The target is the divalent-cation tolerance protein CutA from a Bacteroidales bacterium: MILAYIISNSAEEAENIATELIEKKLVFSVNIIPDIKSMRRDGDKIVKLKRTIVLAKTKSLLYKEIEAEVKRVQTTGTAIVFSMPLTQLSQDLFDSIQLNTLKA

The starting binder is an antibody Fv: VH: EVQLVESGGGLVKPGGSLKLSCAASGFTFTNYYMSWVRQTPEKRLEWVAMIRLVTGITYYPDSVKGRFTISRDNAKNTLYLQMSSLRSEDTAMYYCARDEGDGYFVYWGQGTLVTVSS VL: DIQMTQSPASQSASLGESVTITCLASQTIFTMLAWYQQKPGKSPQLLIYAASKLADGVPSRFSGSGSGTKFSFKISSLQAEDFVSYYCQQYEGAPLTFGGGTKLEIK

Computed backbone of the complex, before any changes:
């Protein structure tokens, strides 16, 4: 069980990614956090960007498919995808993820 | 009824190549993840490959990554395992298995034996 | 990788007794564990999924329990056909991994 962490360049791109992931049952649910301040090193400079985060709850075995789908849907080539393991979750959330993500 | 029938096993020398086939019937093949699972002479079970509906999305353990390629022909309801750079530790019974979508297997084939020996 | 440690590797028992087999996961797998039976010369057969749910057609003398990292599989009232091999398998994450197996032998 994982929380997929997706960093997108715009709220519009983020919503398109989230919609595709949900429609394809790659994730159960998402939260979209718009207007985040993103800061990173670029050579000797600190670059500041406005980004949008998509947080998605799903099964660990779907990670590579999520990564592939984000790469397919992204418009700028700069979307970042990684995941964090869920160590504990309620039984209701565990059941919802199992029910609403890809099974044959 | 669901049936999985493996073929293509045999004797091969180290460094050689072999292609296994699994004929599937009795279900909508394109709706399921498919896997290859092998059983060594010591009776250890090892998962070696998984493929989903999209033939470009595959999973492998490090022990076979770069040497084994899983693929499927949806028109022929057939799963394949292309093995290359074979080693003696690849000697095993190779099973084709249907993933029930969560990573466990209800339906298994009978297996095909691969022996890697000089 | 999630390591599955299955014990014992072998066990002797008599008809009508009960036995328990244990699998330990190196990290939490929640309840994402399956148990398989394998008769000599046959492919594995699913007995239990989701740690405790019986697969279709499996006799009620088989049961499973556990969550997180520790799991148990029990056979009550052993029948002659039960003296075969058993494997656990985690499916929380890739690579999918199996326990080392338990061979059950008639005493």
């Amino acid at each position: 069980m994982i929380l997929a962490y997706i960093i997108s360049n715009s709220a519009e791109e983020a919503e398109n990614i989230a919609t595709e992931l949900i429609e394809k049952k790659l994730v159960f649910s998402v939260n979209i956090i718009p207007d985040i301040k993103s800061m990173r090193r670029d050579g000797d400079k600190i670059v500041k960007l406005k980004r949008t985060i998509v947080l998605a709850k799903t099964k660990s075995l779907l990670y590579k498919e999520i990564e592939a789908e984000v790469k397919r849907v992204q418009t700028t080539g700069t979307a970042i995808v990684f995941s964090m393991p869920l160590t504990q979750l309620s039984q209701d959330l565990f059941d919802s993820i199992q029910l609403n993500t890809l099974k044959a | 009824e669901v049936q999985l029938v493996e073929s293509g096993g045999g004797l091969v020398k180290p460094g050689g190549s072999l292609k296994l086939s699994c004929a599937a019937s009795g279900f909508t093949f394109t709706n399921y993840y498919m896997s290859w699972v092998r059983q060594t002479p010591e009776k250890r079970l090892e998962w070696v490959a998984m493929i989903r509906l999209v033939t470009g999305i595959t999973y492998y353990p490090d022990s076979v990554k770069g040497r084994f390629t899983i693929s499927r022909d949806n028109a022929k309801n057939t799963l394949y395992l292309q093995m290359s750079s074979l080693r003696s530790e690849d000697t095993a019974m190779y099973y084709c298995a249907r993933d029930e979508g969560d990573g466990y297997f209800v339906y298994w084939g009978q297996g095909t034996l691969v022996t890697v020996s000089s | 990788d999630i390591q599955m440690t299955q014990s014992p590797a072998s066990q002797s028992a008599s008809l009508g007794e009960s036995v328990t087999i244990t699998c330990l996961a190196s990290q939490t797998i929640f309840t994402m564990l399956a148990w398989y039976q394998q008769k000599p010369g046959k492919s594995p057969q699913l007995l239990i999924y989701a740690a405790s749910k019986l697969a279709d057609g499996v006799p009620s003398r088989f049961s499973g329990s556990g969550s997180g990292t520790k799991f148990s599989f029990k056979i009550s009232s052993l029948q002659a056909e039960d003296f075969v091999s058993y494997y656990c398998q985690q499916y929380e994450g890739a690579p999918l991994t199996f326990g080392g197996g338990t061979k059950l032998e008639i005493k």

The site on CutA combines helical residues, including Ser60, Leu61, Lys64, Glu65, Phe94 and Gln98, with loop residues Met1, Lys59, Leu86 to Leu89, and the tail ending in Lys103 and Ala104. Numbering runs sequentially along each chain rather than following an antibody scheme.

All structures and outcomes here are computed predictions, unverified by experiment. Each variant is built on and compared with the reference, the best design so far.

## Variant 1: Both CDR3 loops and CDR-L1

Does swapping heavy-chain glycine 101 to arginine and aspartate 102 to tyrosine, with light-chain threonine 31 to proline and glycine 93 to serine, impair binding?

Prediction: Yes, severely.

Heavy-chain Asp102 forms a salt bridge with target Lys59. Removing that acid while adding arginine near target Lys103 plausibly mismatches the charges, though the variant has no reliable structure to check.

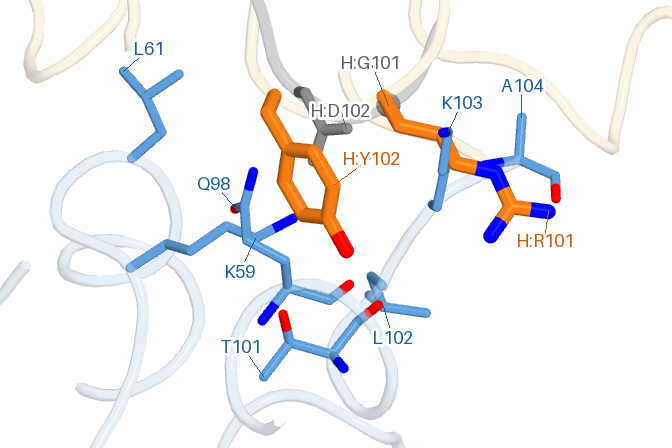
Heavy-chain aspartate 102 to tyrosine and glycine 101 to arginine, overlaid on the reference pose near target Lys59 and Lys103, with old side chains gray, new ones orange and target residues blue. The close-ups each come from a single predicted structure, whose polar contacts are dashed; the text counts only contacts that most of the models share.

## Variant 2: The heavy-chain loops and CDR-L1

Does changing heavy-chain tyrosine 32 to tryptophan, arginine 52 to isoleucine and glycine 101 to proline, with light-chain threonine 31 to tyrosine, sacrifice binding strength?

Prediction: Yes, a great deal.

Isoleucine cannot replace the salt bridge from heavy-chain Arg52 to target Glu65, and proline may distort CDR-H3. Both explanations are tentative because the binder's placement is uncertain.

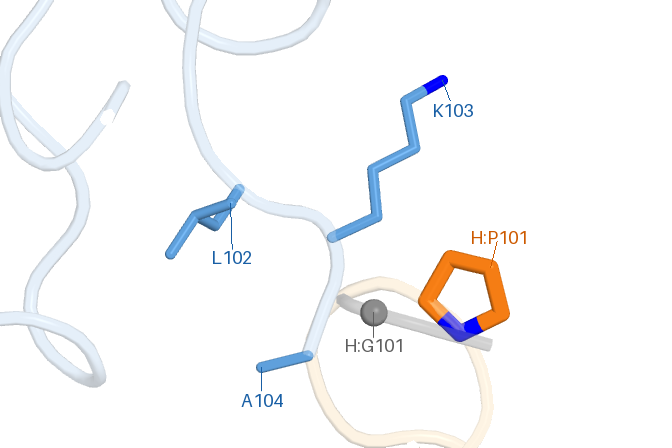
Heavy-chain glycine 101 to proline, beside target Leu102, Lys103 and Ala104.

## Variant 3: Two rings, an acid and a glycine

If we changed heavy-chain tyrosine 32 to lysine and glutamate 100 to aspartate, with light-chain phenylalanine 30 to isoleucine and glycine 93 to proline, should we expect improvement?

Prediction: No, expect a decline.

Light-chain Phe30 spans a largely hydrophobic target patch of Met1, Leu86, Thr87, Leu89 and Phe94. The smaller isoleucine misses Leu86 and Thr87, which may outweigh a new backbone hydrogen bond between heavy-chain Asp100 and target Ala104.

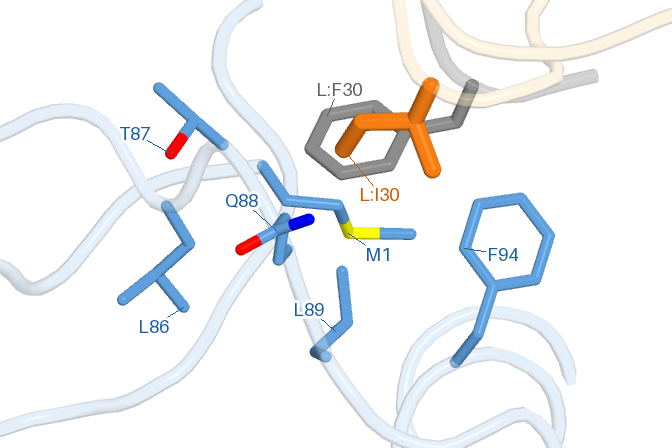
Light-chain phenylalanine 30 to isoleucine, among target Met1, Leu86, Thr87, Leu89 and Phe94.

## Variant 4: CDR-H2 and two light-chain loops

Is swapping heavy-chain arginine 52 to histidine and tyrosine 59 to lysine, with light-chain phenylalanine 30 to isoleucine and glutamate 92 to glutamine, harmful or helpful?

Prediction: Very harmful.

No dependable pose emerges. In the reference, heavy-chain Tyr59 rests against target Lys64, where another lysine could be repelled, and light-chain Glu92 hydrogen-bonds to target Ser60 and the Met1 backbone.

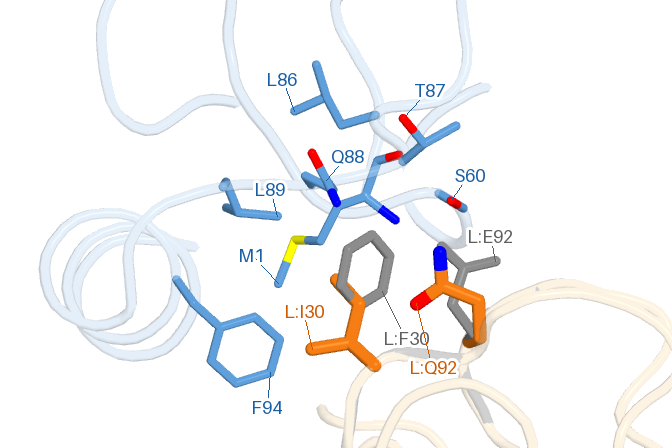
Light-chain phenylalanine 30 to isoleucine and glutamate 92 to glutamine, overlaid on the reference pose near target Met1, Ser60 and Phe94.

## Variant 5: Moving glutamates

Does changing heavy-chain threonine 58 to glutamate and glutamate 100 to glutamine, with light-chain glycine 93 to serine and alanine 94 to glutamate, strengthen the binder's hold?

Prediction: Yes, and this becomes the reference.

Heavy-chain Gln100 settles against target Ala104, which the glutamate only grazed. Heavy-chain position 58 keeps its backbone hydrogen bond to target Lys64, and both new glutamates lie near that lysine. Better charge matching may offset the hydrogen bond lost between heavy-chain Tyr59 and target Leu61.

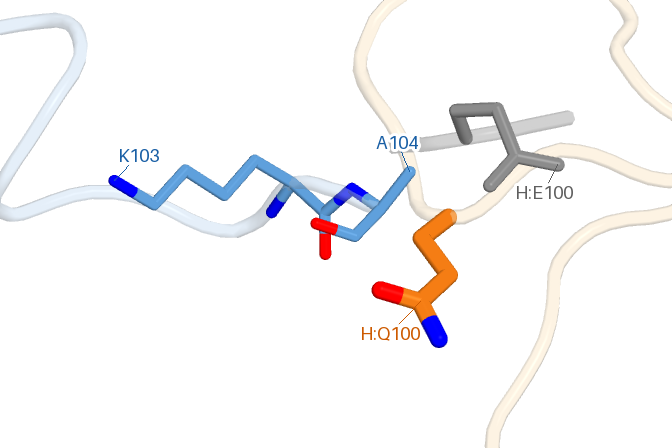
Heavy-chain glutamate 100 to glutamine, beside target Lys103 and Ala104.

## Variant 6: Arg52 and CDR-H3

Does swapping heavy-chain arginine 52 to asparagine, aspartate 99 to asparagine, glycine 101 to aspartate and glycine 103 to alanine impair binding?

Prediction: No, binding improves, and all four swaps carry forward.

Heavy-chain Asn52 holds target Glu65 by a hydrogen bond in place of the salt bridge. Heavy-chain Asp101 pairs with target Lys103, heavy-chain Ala103 bonds backbone to backbone with target Ala104, and heavy-chain Tyr33 now lies against both tail residues. This fuller grip on the tail probably contributes, though no swap is isolated.

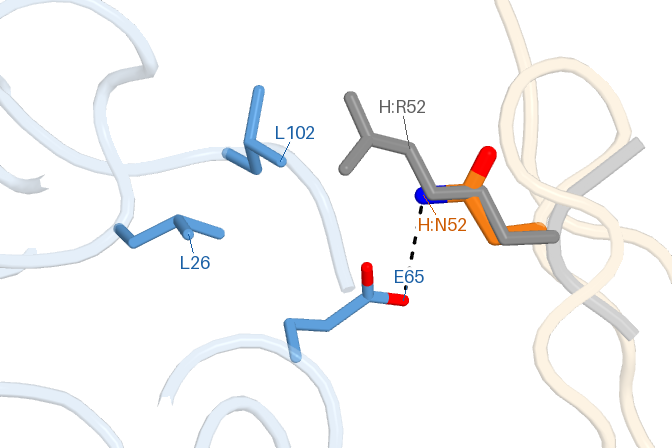
Heavy-chain arginine 52 to asparagine, with target Leu26, Glu65 and Leu102.

## Variant 7: Four hydroxyl side chains

Does changing heavy-chain tyrosine 33 to arginine and tyrosine 59 to glutamine, with light-chain threonine 31 to asparagine and serine 93 to asparagine, sacrifice binding strength?

Prediction: Yes, strength falls.

Heavy-chain Arg33 gains a salt bridge to target Glu65 but gives up the ring's contact with Lys103. Heavy-chain Gln59 still touches target Lys64, without the tyrosine's hydrogen bonds. The new charge pair apparently does not repay those losses.

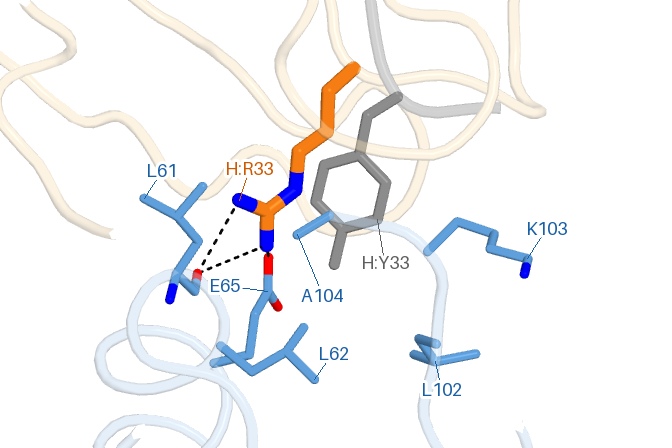
Heavy-chain tyrosine 33 to arginine, near target Leu61, Glu65, Lys103 and Ala104.

## Variant 8: Asn99 and the light chain

If we swapped heavy-chain asparagine 99 to leucine, with light-chain threonine 31 to valine, tyrosine 91 to lysine and glutamate 94 to aspartate, should the binder improve?

Prediction: No, expect a steep decline.

Light-chain Glu94 forms a salt bridge with target Lys64 in the current reference, and the shorter aspartate loses it. The bridge from heavy-chain Asp101 to target Lys103 also disappears, suggesting effects beyond the swapped positions.

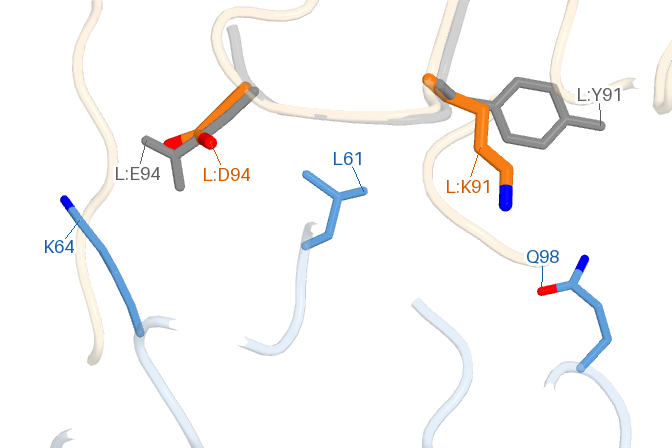
Light-chain glutamate 94 to aspartate and tyrosine 91 to lysine, near target Leu61, Lys64 and Gln98.

## Variant 9: Tyr59 and both CDR3 loops

Is changing heavy-chain tyrosine 59 to tryptophan and aspartate 102 to threonine, with light-chain glutamate 92 to isoleucine and leucine 96 to alanine, harmful or helpful?

Prediction: Strongly harmful.

The swaps remove the acids that engage target Lys59, Gln98, Met1 and Ser60, plus the leucine covering target Leu61. The modelled complex is too uncertain to show how tryptophan fits.

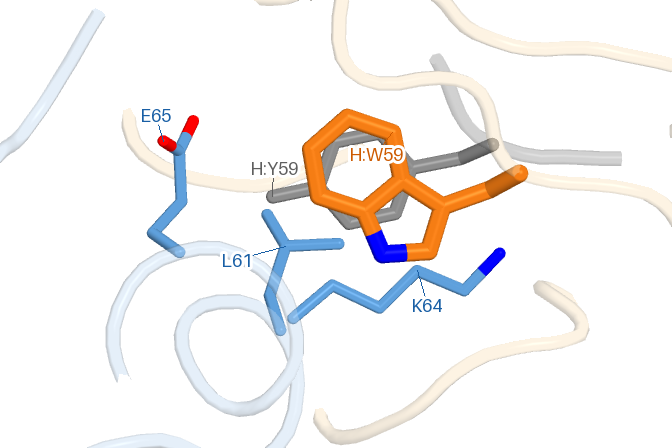
Heavy-chain tyrosine 59 to tryptophan, beside target Leu61, Lys64 and Glu65.

## Variant 10: CDR-H1 and CDR-H2

Does swapping heavy-chain asparagine 31 to aspartate, leucine 53 to proline, valine 54 to aspartate and tyrosine 59 to phenylalanine strengthen binding?

Prediction: Yes, making this the new reference.

Heavy-chain Phe59 forfeits the tyrosine's hydrogen bonds but lies against target Lys64 and Glu65, and heavy-chain Asn99 gains a hydrogen bond to the target's Ala104 backbone. The salt bridge from light-chain Glu94 is lost. The other three swaps make no lasting target contact, so contacts only partly explain the gain.

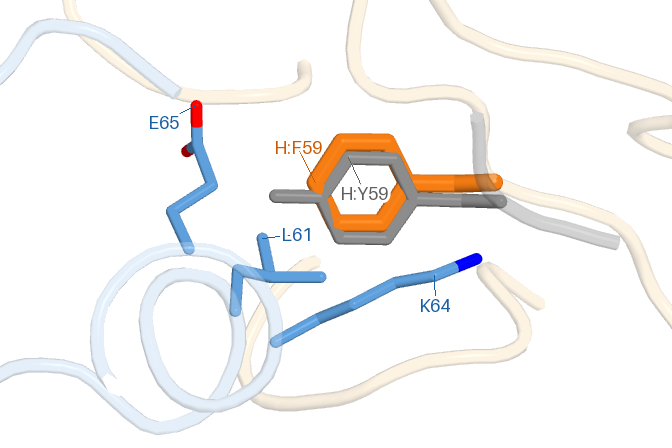
Heavy-chain tyrosine 59 to phenylalanine, beside target Leu61, Lys64 and Glu65.

## Variant 11: CDR-H2, CDR-H3 and CDR-L1

Does changing heavy-chain isoleucine 57 to arginine, phenylalanine 59 to proline and aspartate 101 to glycine, with light-chain threonine 31 to asparagine, impair binding?

Prediction: Yes, greatly.

Glycine erases the salt bridge to target Lys103. Although heavy-chain Arg57 reaches the target's Leu61 backbone, heavy-chain Glu58 loses its backbone bond to target Lys64, perhaps because the adjacent proline reshapes the strand.

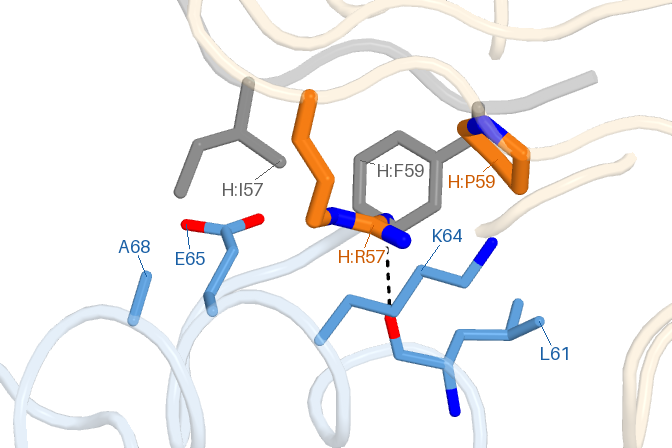
Heavy-chain isoleucine 57 to arginine and phenylalanine 59 to proline, near target Leu61, Lys64 and Glu65.

## Variant 12: One swap in each of four loops

Does swapping heavy-chain tyrosine 33 to glycine, methionine 50 to isoleucine and aspartate 101 to serine, with light-chain tyrosine 91 to glutamate, sacrifice strength?

Prediction: Yes, by a wide margin.

Heavy-chain Tyr33 links target Glu65 to the tail, and glycine has no side chain to span that gap. Heavy-chain Ser101 still contacts the tail but cannot form a salt bridge.

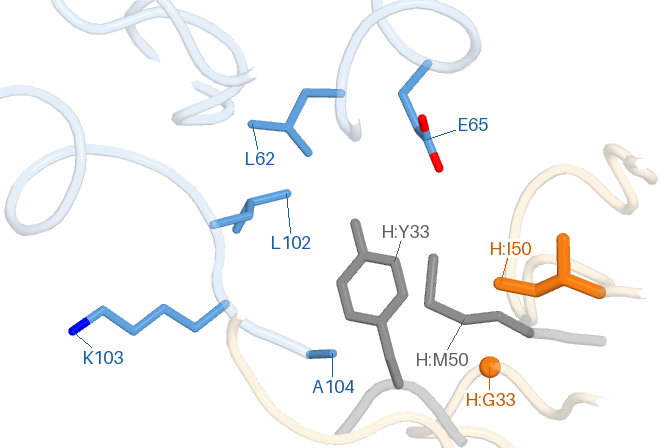
Heavy-chain tyrosine 33 to glycine and methionine 50 to isoleucine, near target Glu65, Lys103 and Ala104.

## Variant 13: A ring and three acids

If we changed heavy-chain phenylalanine 59 to tyrosine and aspartate 102 to glutamate, with light-chain glutamate 92 to aspartate and glutamate 94 to glycine, should we expect improvement?

Prediction: No, expect a large drop.

Heavy-chain Tyr59 regains its hydrogen bond to target Glu65, and heavy-chain Glu102 keeps the aspartate's partners. The shorter light-chain Asp92 loses the bond to target Ser60, and glycine may loosen its loop, but these modest changes hardly explain the drop's size.

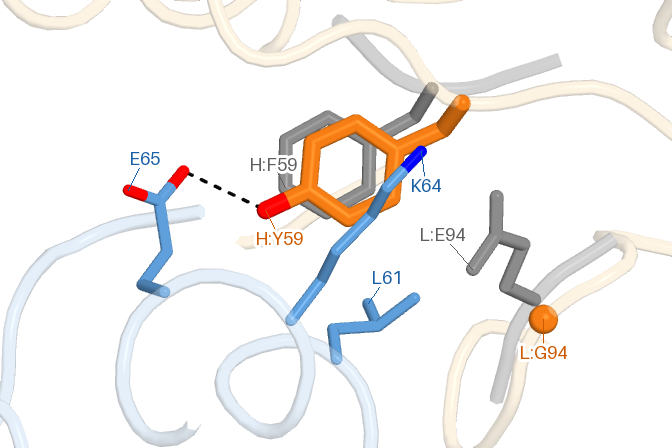
Heavy-chain phenylalanine 59 to tyrosine and light-chain glutamate 94 to glycine, near target Leu61, Lys64 and Glu65.

## Variant 14: Glu58 and the light chain

Is swapping heavy-chain glutamate 58 to tryptophan, with light-chain threonine 31 to isoleucine, glutamate 92 to aspartate and leucine 96 to alanine, harmful or helpful?

Prediction: Very harmful.

Light-chain Asp92 loses the hydrogen bond to target Met1, and light-chain Ala96 falls short of target Leu61. Heavy-chain Asp102 also loses its salt bridge to target Lys59, so the shortened side chains may shift the wider interface.

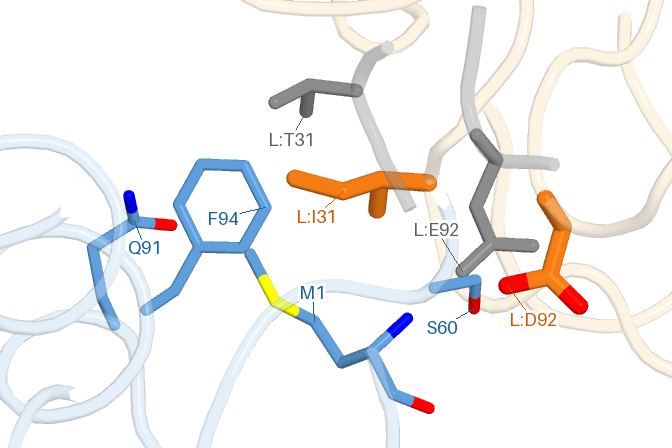
Light-chain glutamate 92 to aspartate and threonine 31 to isoleucine, near target Met1, Ser60 and Phe94.

## Variant 15: Smaller side chains

Does changing heavy-chain tyrosine 33 to glycine and aspartate 102 to serine, with light-chain phenylalanine 30 to leucine and glutamate 94 to glycine, strengthen the hold?

Prediction: No, binding gets much weaker.

The salt bridges to target Lys59 and Lys103 both vanish, along with the tyrosine's link to Glu65. Light-chain Leu30 covers most of the hydrophobic patch but misses target Leu86.

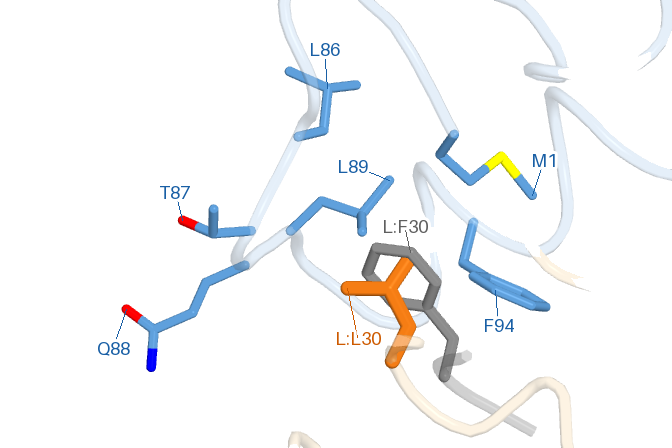
Light-chain phenylalanine 30 to leucine, among target Met1, Leu86, Leu89 and Phe94.

## Variant 16: Acids, amides and rings

Does swapping heavy-chain asparagine 52 to tryptophan, aspartate 101 to glutamate and aspartate 102 to glutamine, with light-chain phenylalanine 30 to asparagine, impair binding?

Prediction: Yes, severely.

Polar light-chain Asn30 retains only target Phe94 from the patch, and heavy-chain Trp52 makes no hydrogen bond to target Glu65. Both CDR-H3 salt bridges go, even though heavy-chain Glu101 remains acidic, hinting that length matters there too.

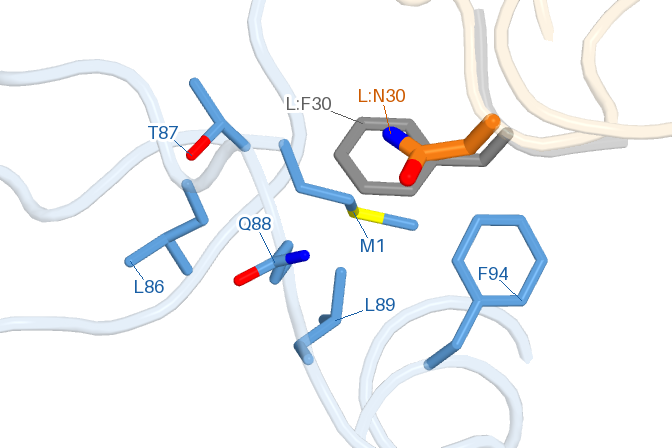
Light-chain phenylalanine 30 to asparagine, among target Met1, Leu86, Leu89 and Phe94.

## Variant 17: Leucines and isoleucines

Does changing heavy-chain asparagine 52 to leucine, glutamate 58 to isoleucine and glutamine 100 to leucine, with light-chain phenylalanine 30 to isoleucine, sacrifice strength?

Prediction: Yes, a great deal.

Target Glu65 loses its hydrogen bonds from heavy-chain positions 52 and 33, and target Lys64 loses its bond from heavy-chain position 58. Greasy replacements seem poorly suited to this charged surface. Light-chain Ile30 again misses target Leu86 and Thr87.

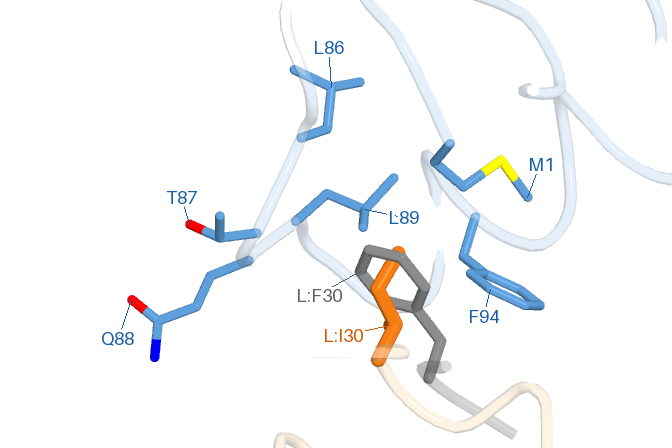
Light-chain phenylalanine 30 to isoleucine, near target Met1, Leu86, Thr87 and Phe94.

## Variant 18: The heavy-chain loops and CDR-L3

If we swapped heavy-chain tyrosine 33 to asparagine, isoleucine 57 to leucine and aspartate 102 to histidine, with light-chain serine 93 to alanine, should the binder improve?

Prediction: No, expect a sharp decline.

Heavy-chain His102 leaves target Lys59 and Gln98 for Leu61, Leu62 and Glu65. Heavy-chain Asn33 keeps none of the tyrosine's contacts, and the salt bridge to target Lys103 breaks. The other two swapped positions retain their contacts.

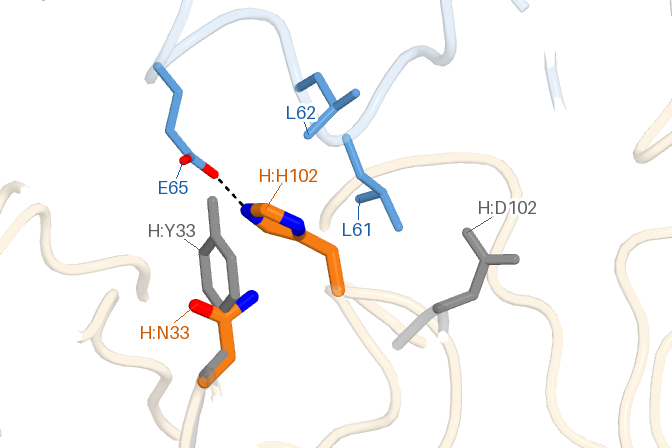
Heavy-chain aspartate 102 to histidine and tyrosine 33 to asparagine near target Leu61, Leu62 and Glu65, with the reference binder overlaid on the new pose.

## What CutA wants from a binder

The best design is variant 10, which also carries the swaps of variants 5 and 6. Its modelled interface is confident, and it is predicted to bind far better than the start.

Its sequence is: VH: EVQLVESGGGLVKPGGSLKLSCAASGFTFTDYYMSWVRQTPEKRLEWVAMINPDTGIEFYPDSVKGRFTISRDNAKNTLYLQMSSLRSEDTAMYYCARNQDDAYFVYWGQGTLVTVSS VL: DIQMTQSPASQSASLGESVTITCLASQTIFTMLAWYQQKPGKSPQLLIYAASKLADGVPSRFSGSGSGTKFSFKISSLQAEDFVSYYCQQYESEPLTFGGGTKLEIK

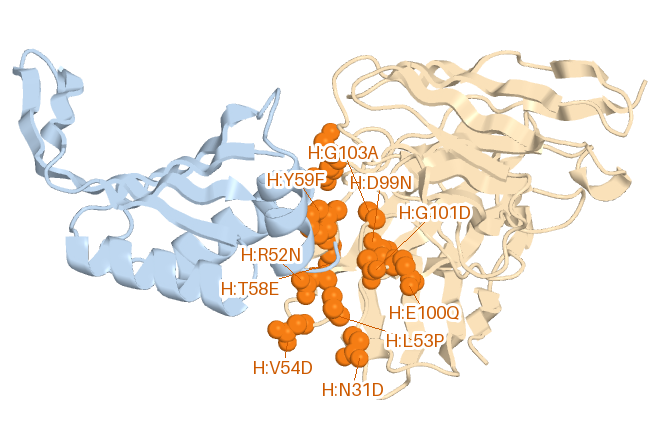
The final complex, with the target pale blue, the binder pale orange and side chains that differ from the start as orange spheres.

Because the swaps came in groups, single-position lessons are inferences. The predictions favor aspartates at heavy-chain 101 and 102, facing target Lys103 and Lys59, while heavy-chain Asn99 and Ala103 hydrogen-bond to the backbone of target Ala104. Heavy-chain Tyr33 ties that tail to target Glu65, supported by a small hydrogen-bonding residue, heavy-chain Asn52. Along target Lys64 and Glu65, the favored arrangement is packing from heavy-chain Ile57 and Phe59, with a backbone bond from Glu58 between them.

On the light chain, the predictions favor a broad phenylalanine ring at 30 for the hydrophobic patch, flanked by Thr28 and Met32. They also favor a full-length glutamate at 92 for target Met1 and Ser60, and leucine at 96 for target Leu61.

They argue against removing the acids at heavy-chain 101 and 102, giving up the rings at heavy-chain 33 and 59 or light-chain 30, shortening light-chain 92 or 96, or making heavy-chain 52 hydrophobic.